# Reading a Nanobody Interface on the Allophanate Hydrolase C-Terminal Domain

The surface in question is mixed. At its center is a strand patch rich in phenylalanine and valine. On one side is a loop of glycines and a proline, and on the other an edge where an arginine sits among prolines and acids. The target is an allophanate hydrolase C-terminal domain-containing protein, and the binder is a nanobody that covers this surface with its three CDR loops.

All structures here are modelled, and each effect on binding is read from a computed interface score, not from an experiment.

Target sequence: MSHDTVLMFVNGQAMSGGPLNDALASARFVGPVRTAPGYRFFSFGDVFPGLAPVRDGGWSVPGEVYEVTYAELRDKLLPREPAELELSVIELEDGRGALSMVCRSYPGSGGQAREITAPGGWREHLGEPAGSR

Starting nanobody sequence: QVQLVESGGGLVQAGGSLRLSCAASGRTSSIFIFAWFRQAPGKEREFVAAVIYRGRTKYADSVKGRFTISRDNAKNTVFLQMNSLKPEDTAVYYCAALEKATIDFSAETFDYWGQGTQVTVSS

Computed backbone of the complex, before any changes:
């Protein structure tokens, strides 16, 4: 049984107050944070978002960090994540590394995704009130 | 682990209205998407409408403006209000549910299904 923990960054439907946050019910909430400024952010039909790492033209996307076990990831979170995203390693603005769901492939023109430009990230993009950040 | 039971189907004249209900039981708190699908004889099961977290909705183009999906969390019930019904709306209507996030509203994506309720729209 794994009891090791890792940092997991979430910035979409799994954030506090979101519909997938129950997958993190056993995880320790570490706090709100932003990514390093190397990411762009995309909405998939306004159902879920995805990060995309870029060499330039990126920004610091807001989200939340949780401390999770590998078992929680395997059994509770990852089975509910969409096929368009994959588990990867990202950099946070404070220099820490974290696991996060990123776009499996860069959303190009003519794709099913639209770029999110709202500085407050997913919640602002949907017009939702500020959550428990 | 989730059971879905549809009701409210029947015979209605064109231009009329009908309200379908889907009673959900079991582990319903983990459901991310509730949806209605329909299947006419000789056709594939097709997406009609979905209600996603916090009441956000999606509709097939053929029903936009005529059908409204809604969810009553207190009753664990999903509704489909069907107005301005046409003979081509005649089908078996199915309630479906999914715990996973997706933008793929094809029938094979959904894990939980009801047994269906018949809607017949006569001229």
């Amino acid at each position: 049984m794994s009891h090791d923990t890792v940092l997991m960054f979430v910035n979409g439907q799994a954030m506090s107050g979101g519909p997938l946050n129950d997958a993190l019910a056993s995880a320790r909430f570490v706090g709100p944070v932003r990514t390093a400024p190397g990411y762009r952010f995309f909405s998939f039909g306004d159902v879920f978002p995805g990060l995309a790492p870029v060499r330039d033209g990126g920004w610091s996307v807001p989200g939340e960090v949780y401390e999770v076990t590998y078992a929680e990831l395997r059994d509770k979170l990852l089975p509910r994540e969409p096929a368009e995203l994959e588990l990867s390693v990202i950099e946070l603005e404070d220099g820490r590394g974290a696991l996060s769901m990123v776009c499996r492939s860069y959303p190009g023109s003519g794709g099913q995704a639209r770029e999110i430009t709202a500085p407050g990230g997913w919640r602002e993009h949907l017009g939702e009130p500020a959550g428990s950040r | 682990q989730v059971q879905l039971v549809e009701s409210g189907g029947g015979l209605v004249q064109a231009g009329g209205s009908l309200r379908l209900s889907c009673a959900a039981s079991g582990r319903t708190s983990s459901i991310f998407i509730f949806a209605w699908f329909r299947q006419a004889p000789g056709k594939e099961r097709e997406f009609v409408a979905a209600v996603i977290y916090r009441g956000r909705t999606k509709y097939a183009d053929s029903v936009k403006g005529r059908f409204t999906i809604s969810r009553d969390n207190a009753k664990n019930t999903v509704f489909l209000q069907m107005n301005s019904l046409k003979p081509e709306d005649t089908a078996v209507y199915y309630c479906a549910a999914l715990e996973k996030a997706t933008i793929d509203f094809s029938a094979e994506t959904f894990d939980y299904w009801g047994q269906g309720t018949q809607v017949t729209v006569s001229s």

Residues are numbered sequentially along each chain as shown, not by an antibody scheme.

In the starting model, binder Ile103 (CDR3) rests on target Phe44, Val47 and Phe48, and binder Phe32 (CDR1) covers target Pro19, Leu20 and Val47. Binder Tyr53 (CDR2) lies on target Gly18 and Pro19. At the charged edge, the backbones of binder Ser30, Glu99 and Ala101 hydrogen-bond to target Arg80. Each candidate below changes the current lead, meaning the best design so far.

## 1. S30N + Y53R + T102V + I103Y

Q: What happens when one mutation in CDR1, one in CDR2 and two in CDR3 are made together?

A: This candidate ranks far worse, and the starting design remains the lead. Before the change, Ile103 fills the phenylalanine-valine patch, Tyr53 covers the glycine-proline loop, and Thr102 only grazes target Val47 and Phe48. Afterward the model finds no placement it trusts, so no new contacts can be read. One likely factor is that Arg53 brings charge where an aromatic ring had lain on Pro19, but the four mutations can't be separated.

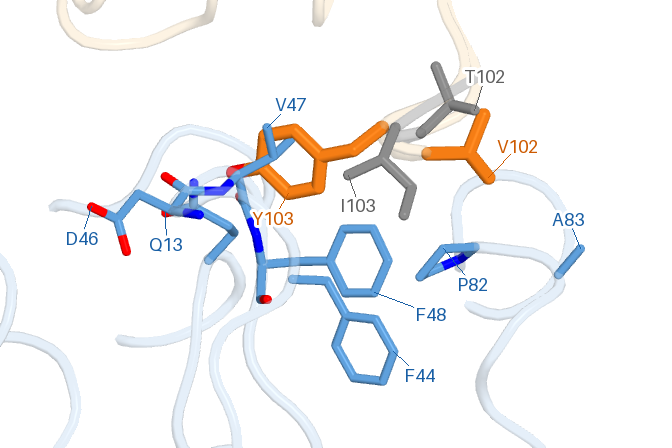
The mutations I103Y and T102V, laid onto the earlier design's pose, with old side chains in gray, new ones in orange and target residues including Phe44, Val47, Phe48 and Pro82 in blue. Here and below, any dashes link polar atoms that lie close in one sampled model; the description keeps to bonds found in a majority of the models.

## 2. R56T

Q: In CDR2, binder Arg56 reaches target Leu126. What does a short threonine do there?

A: It ranks better and becomes the current lead. Arg56 hydrogen-bonds to the backbone of target Leu126 and lies against that residue. Thr56 turns to target Asp46 instead, touching it and hydrogen-bonding to its backbone. With only one mutation, the gain belongs to this position. A small polar side chain probably suits the space beside Asp46.

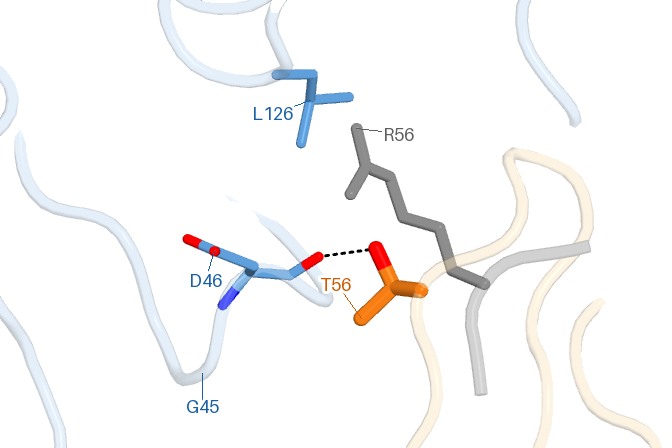
The mutation R56T beside target Gly45, Asp46 and Leu126.

## 3. S30G + Y53F + R54G

Q: Can the lead do without a CDR1 hydroxyl, a CDR2 hydroxyl and the charged side chain of binder Arg54?

A: It ranks about the same, so the lead is unchanged. Gly30 keeps the hydrogen bond to target Arg80, as expected of a bond made by the binder's backbone. Phe53 still covers target Pro19 and now also meets Gly18. Arg54 had formed a salt bridge with target Glu128, and Gly54 has no steady contact. Perhaps that salt bridge adds little, though a loss there could also be masked by a gain elsewhere.

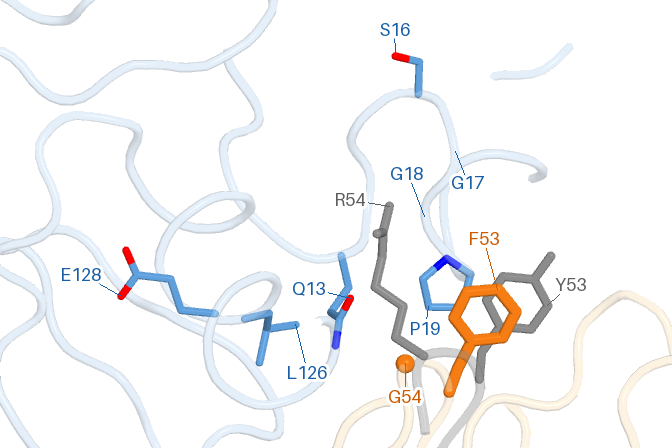
The mutations Y53F and R54G near target Gly17, Gly18, Pro19, Leu126 and Glu128.

## 4. S29N + Y53Q + T56S + K100H

Q: What follows from four polar replacements spread over all three CDRs?

A: The candidate ranks far worse and is set aside. Gln53 still touches target Pro19, and His100 still lies on target Arg80, as Lys100 did. Ser56, however, only grazes target Asp46 and loses the hydrogen bond to its backbone. Asn29 has no steady contact, where Ser29 had barely met Asp22. In CDR3, contact with target Phe48 passes from Ile103 to Ala101. Gln53 lacks the aromatic ring of tyrosine, which may hurt, but the contacts don't account for so large a drop.

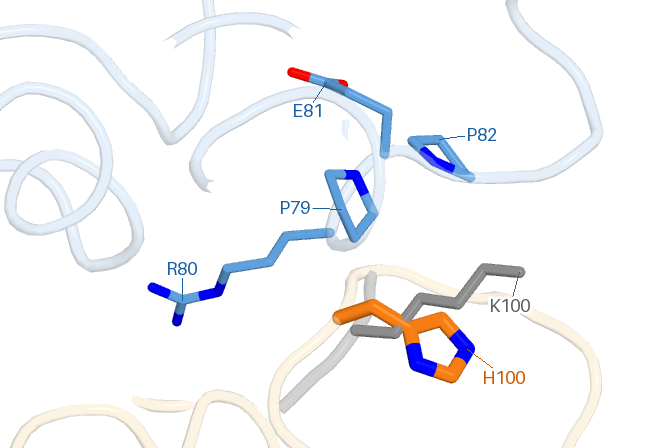
The mutation K100H near target Pro79, Arg80, Glu81 and Pro82.

## 5. F32V + I103L

Q: Two hydrophobic residues change shape, one in CDR1 and one in CDR3. How does the interface respond?

A: It ranks better and becomes the current lead. Val32 keeps only target Pro19 of the wider area that Phe32 covered. Leu103 stays on Phe44, Val47, Phe48 and Glu84 but leaves Gln112. Elsewhere, binder Arg27 gains a salt bridge with target Asp22, Arg54 meets Leu126, and Ala101 reaches Phe48. The pairing of opposite charges at Asp22 may repay the contact lost at position 32. The two mutations are not tested apart.

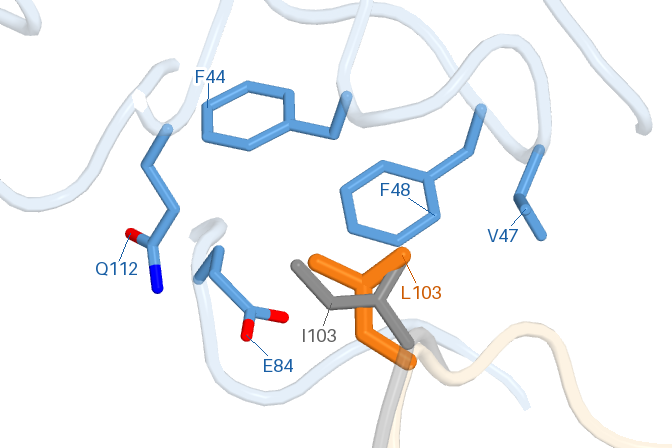
The mutation I103L over target Phe44, Val47, Phe48, Glu84 and Gln112.

## 6. V32Y + E99W

Q: What do two large aromatic residues do, one in CDR1 and one in CDR3?

A: This one ranks worse, and the lead stays in place. On paper the contacts grow. Tyr32 covers target Gln13, Pro19, Leu20 and Val47 and hydrogen-bonds to Gln13 and to the backbone of Val47. Trp99 lies on Pro79 and Arg80 while its backbone keeps the bond to Arg80. But binder Arg27 loses its salt bridge with target Asp22, and Ala101 loses Phe48. The added bulk may disturb those neighbors, which would explain why more contact does not mean a better rank.

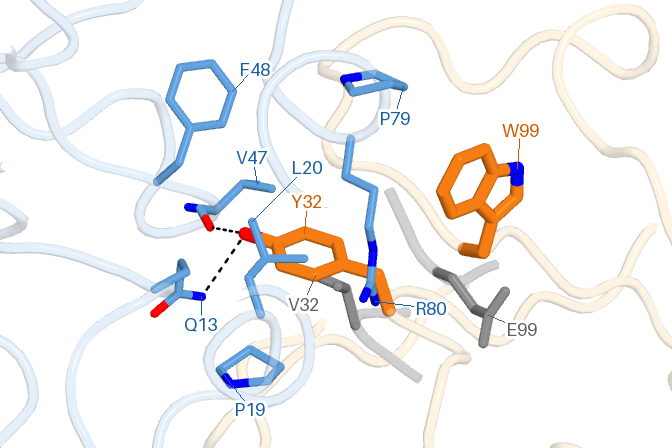
The mutations V32Y and E99W near target Gln13, Pro19, Leu20, Val47, Pro79 and Arg80.

## 7. I31V + Y53W + K58Y

Q: What if CDR2 takes a tryptophan and a tyrosine while CDR1 trims an isoleucine?

A: It ranks better and is the new current lead. Trp53 gives up Tyr53's hydrogen bond to the backbone of target Gly17 but covers Gln13 along with Gly18 and Pro19. Tyr58 keeps Lys58's hydrogen bond to the backbone of Gly45 and adds contact with Gly45 and Val47. Position 31 only grazes Pro19 before and after. Thr56 loses its hydrogen bond to the backbone of Asp46. The larger aromatic surface in CDR2 plausibly outweighs the lost hydrogen bonds, though the mutations arrive together.

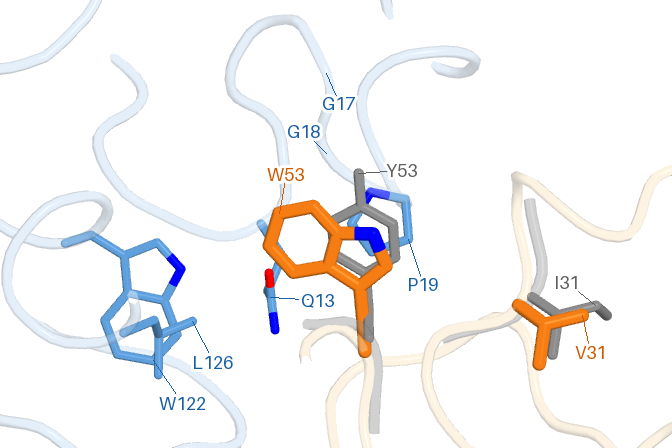
The mutations Y53W and I31V near target Gln13, Gly17, Gly18 and Pro19.

## 8. R27Y + V31T + K100D

Q: What happens when both a CDR1 arginine and a CDR3 lysine lose their positive charge?

A: The candidate ranks far worse, and the lead holds. Arg27 had paired with target Asp22, Lys100 had lain along target Arg80, and Val31 had grazed Pro19. The model offers no reliable placement for the variant, so the fate of these contacts is unknown. Uncharged Tyr27 cannot form a salt bridge with Asp22, which is one probable cost among three mutations.

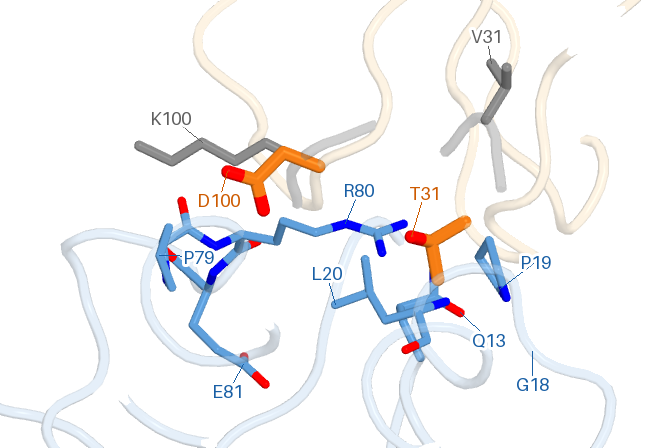
The mutations K100D and V31T, laid onto the earlier design's pose, near target Pro19, Leu20, Arg80 and Glu81.

## 9. W53S + K100D

Q: Here Asp100 returns, now beside a serine in place of binder Trp53. What is the result?

A: It ranks far worse, leaving the lead as it was. Trp53 had covered target Gln13, Gly18 and Pro19, and Lys100 had rested on Arg80. Once more the modelled placement can't be trusted. Serine is too small to replace the broad surface of tryptophan, a likely part of the loss, but Asp100 may contribute as well.

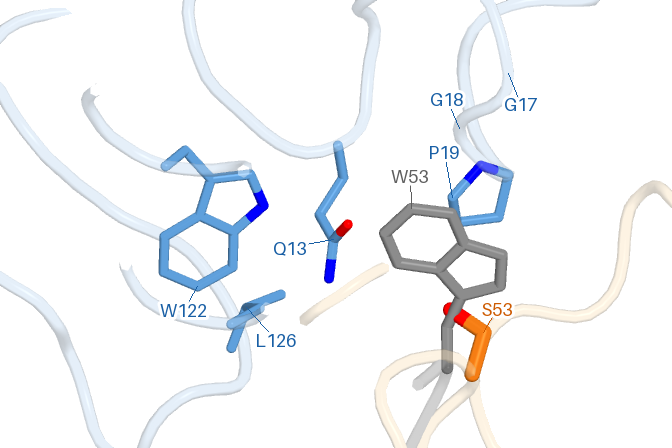
The mutation W53S, laid onto the earlier design's pose, near target Gln13, Gly17, Gly18 and Pro19.

## 10. I52V + R54G + L98T + E99I

Q: Two CDR2 residues get smaller, and two CDR3 residues change polarity. What does the set do?

A: It ranks better and takes over as the current lead. Val52 stays on target Val47, as Ile52 did. Arg54 had only grazed Leu126, and Gly54 touches nothing steadily. Position 98 has no steady contact either way. Ile99 keeps the backbone hydrogen bond to target Arg80 and now also lies against that residue. Binder Ser30 gains a hydrogen bond to Asp22, while Val32 leaves Leu20 and Tyr58 no longer rests on Gly45. A moderate hydrophobic side chain at 99 may help, but the set doesn't isolate it.

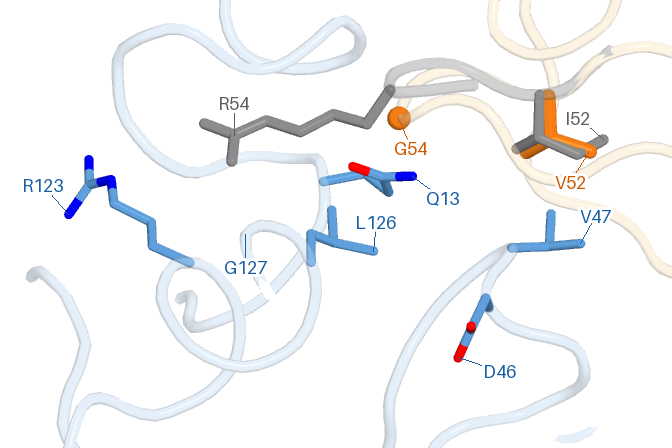
The mutations I52V and R54G near target Asp46, Val47 and Leu126.

## 11. V52M + W53K + T102Y

Q: How does the lead take a longer side chain at 52, a lysine at 53 and a tyrosine at 102?

A: It ranks far worse, and the lead is kept. Val52 had rested on target Val47, Trp53 on Gly18 and Pro19, and Thr102 had grazed Val47, Phe48 and Pro82. No dependable placement emerges for the variant. Lysine swaps an aromatic surface for a flexible charge, which probably suits Pro19 poorly, though the other two mutations may matter too.

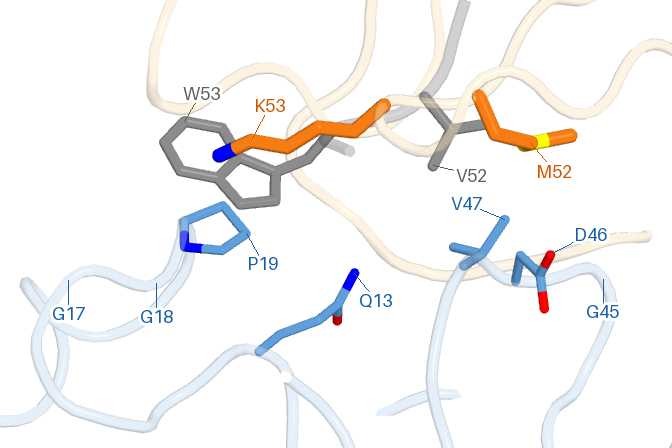
The mutations W53K and V52M near target Gly17, Gly18, Pro19 and Val47.

## 12. R27H + W53V + Y58H + L103E

Q: What if four contact positions change at once, including an acid at 103?

A: This candidate ranks far worse, so the lead stands. His27 loses the salt bridge with target Asp22. Val53 keeps Pro19 but not Gly18. His58 holds the hydrogen bond to the backbone of Gly45 and also touches that residue. Glu103 hydrogen-bonds to the same backbone and keeps Phe44, but it leaves Val47 and Phe48 and sits near target Glu84. Ala101 loses Pro82. A negative charge beside Glu84 and a hydrophobic patch is a plausible burden, if not the only one.

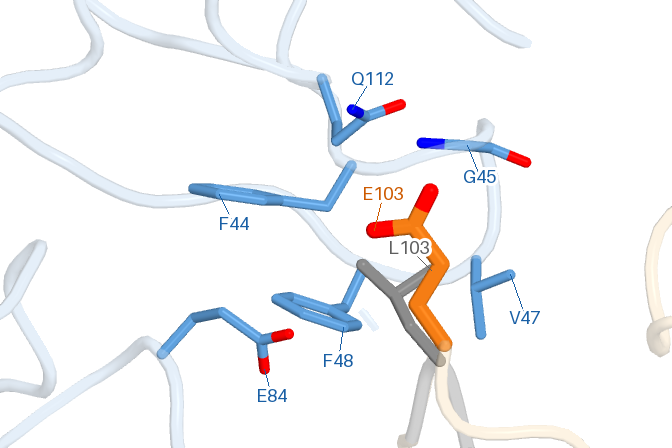
The mutation L103E near target Phe44, Gly45, Val47, Phe48 and Glu84.

## 13. W53I + L103I

Q: Can isoleucine serve at both 53 and 103?

A: The pair ranks worse, and the lead is unchanged. Ile103 keeps target Phe44, Val47 and Phe48 and adds Glu84 and Gln112. Ile53 still touches Pro19 but gives up Gly18. Since contact at 103 grows, the smaller, non-aromatic side chain at 53 is the likelier weak point, though the pair doesn't prove it.

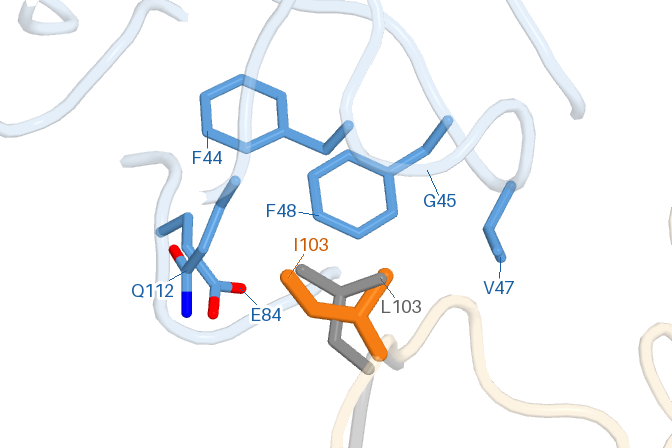
The mutation L103I near target Phe44, Val47, Phe48, Glu84 and Gln112.

## 14. W53Y + L103N

Q: What if tyrosine returns at 53 while position 103 becomes a polar asparagine?

A: It ranks worse, and the lead remains. Tyr53 covers target Gly18 and Pro19, as Trp53 did, and regains the hydrogen bond to the backbone of Gly17. Asn103 merely grazes Phe44, Val47 and Phe48, where Leu103 had rested firmly. A polar side chain is a poor match for that patch, which may account for much of the loss.

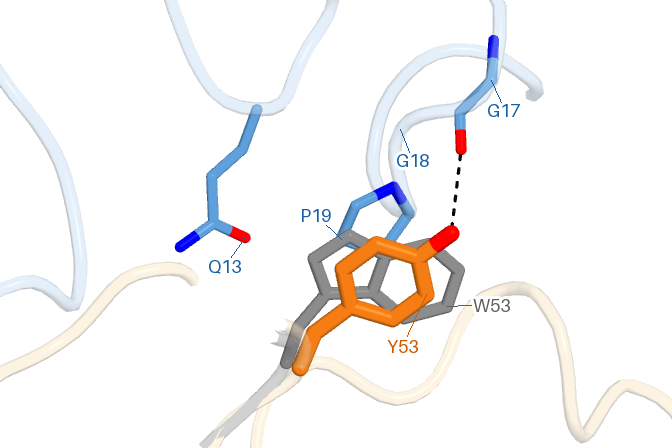
The mutation W53Y near target Gln13, Gly17, Gly18 and Pro19.

## 15. T56L

Q: Binder Thr56 lies against target Asp46. Does a larger, hydrophobic leucine do as well?

A: It ranks worse, and the lead keeps Thr56. Leu56 still lies against Asp46, so the listed contact doesn't explain the change. As the only mutation, it does place the loss at this position. Perhaps a hydrophobic side chain is less at ease beside an acid.

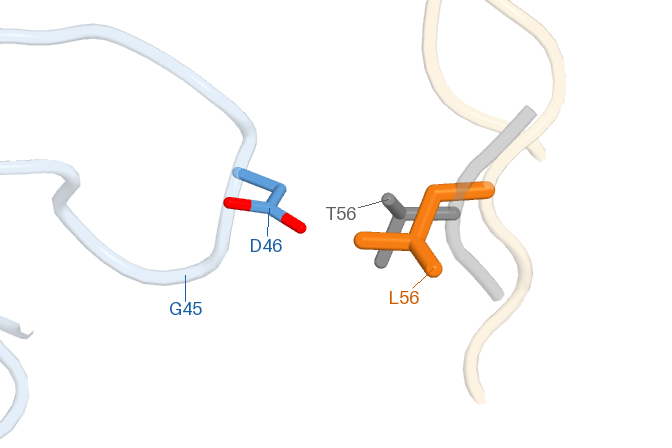
The mutation T56L beside target Gly45 and Asp46.

## The best design

The overall best is candidate 10, which carries the accepted mutations from candidates 2, 5, 7 and 10. It ranks far better than the starting design, and its modelled interface is confident. Whether it binds in reality is unknown.

Final nanobody sequence: QVQLVESGGGLVQAGGSLRLSCAASGRTSSVVIFAWFRQAPGKEREFVAAVVWGGTTYYADSVKGRFTISRDNAKNTVFLQMNSLKPEDTAVYYCAATIKATLDFSAETFDYWGQGTQVTVSS

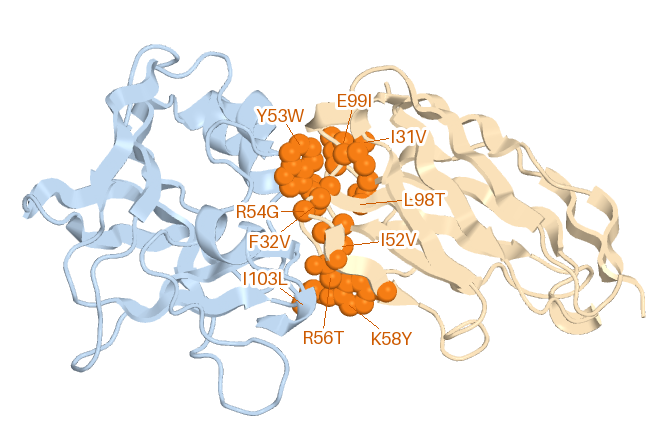
The whole final complex, with the target in pale blue, the binder in pale orange and the side chains that differ from the start as orange spheres.

## What this target wants from a binder

The predictions favor a hydrophobic side chain at binder 103, over target Phe44, Val47 and Phe48. Leucine is in the best design, isoleucine keeps the same contacts, and asparagine and glutamate appear only in sets that rank lower. Position 53 favors a broad aromatic over Gly18 and Pro19. Tryptophan is in the best design, and phenylalanine appears in a set that held level, whereas small, charged or non-aromatic replacements all sit in losing sets.

The clearest evidence is at position 56, where threonine outranks both arginine and leucine in single-mutation comparisons. At 58, a side chain that hydrogen-bonds to the backbone of target Gly45 is favored, with tyrosine in the best design. A small hydrophobic residue at 52 suits Val47.

Around the charged edge, the predictions favor Arg27 to pair with target Asp22 and Lys100 to lie along Arg80. The backbones at 30, 99 and 101 should stay free to hydrogen-bond with Arg80. Valine at 32 and isoleucine at 99 belong to the best design, while larger aromatics there, tried together, rank worse despite more contact.

It seems wise to avoid acids at 100 and 103, polar residues over the phenylalanine-valine patch, and the loss of the aromatic at 53. Most of these cautions come from mutations made together, so they are best treated as leads to test singly.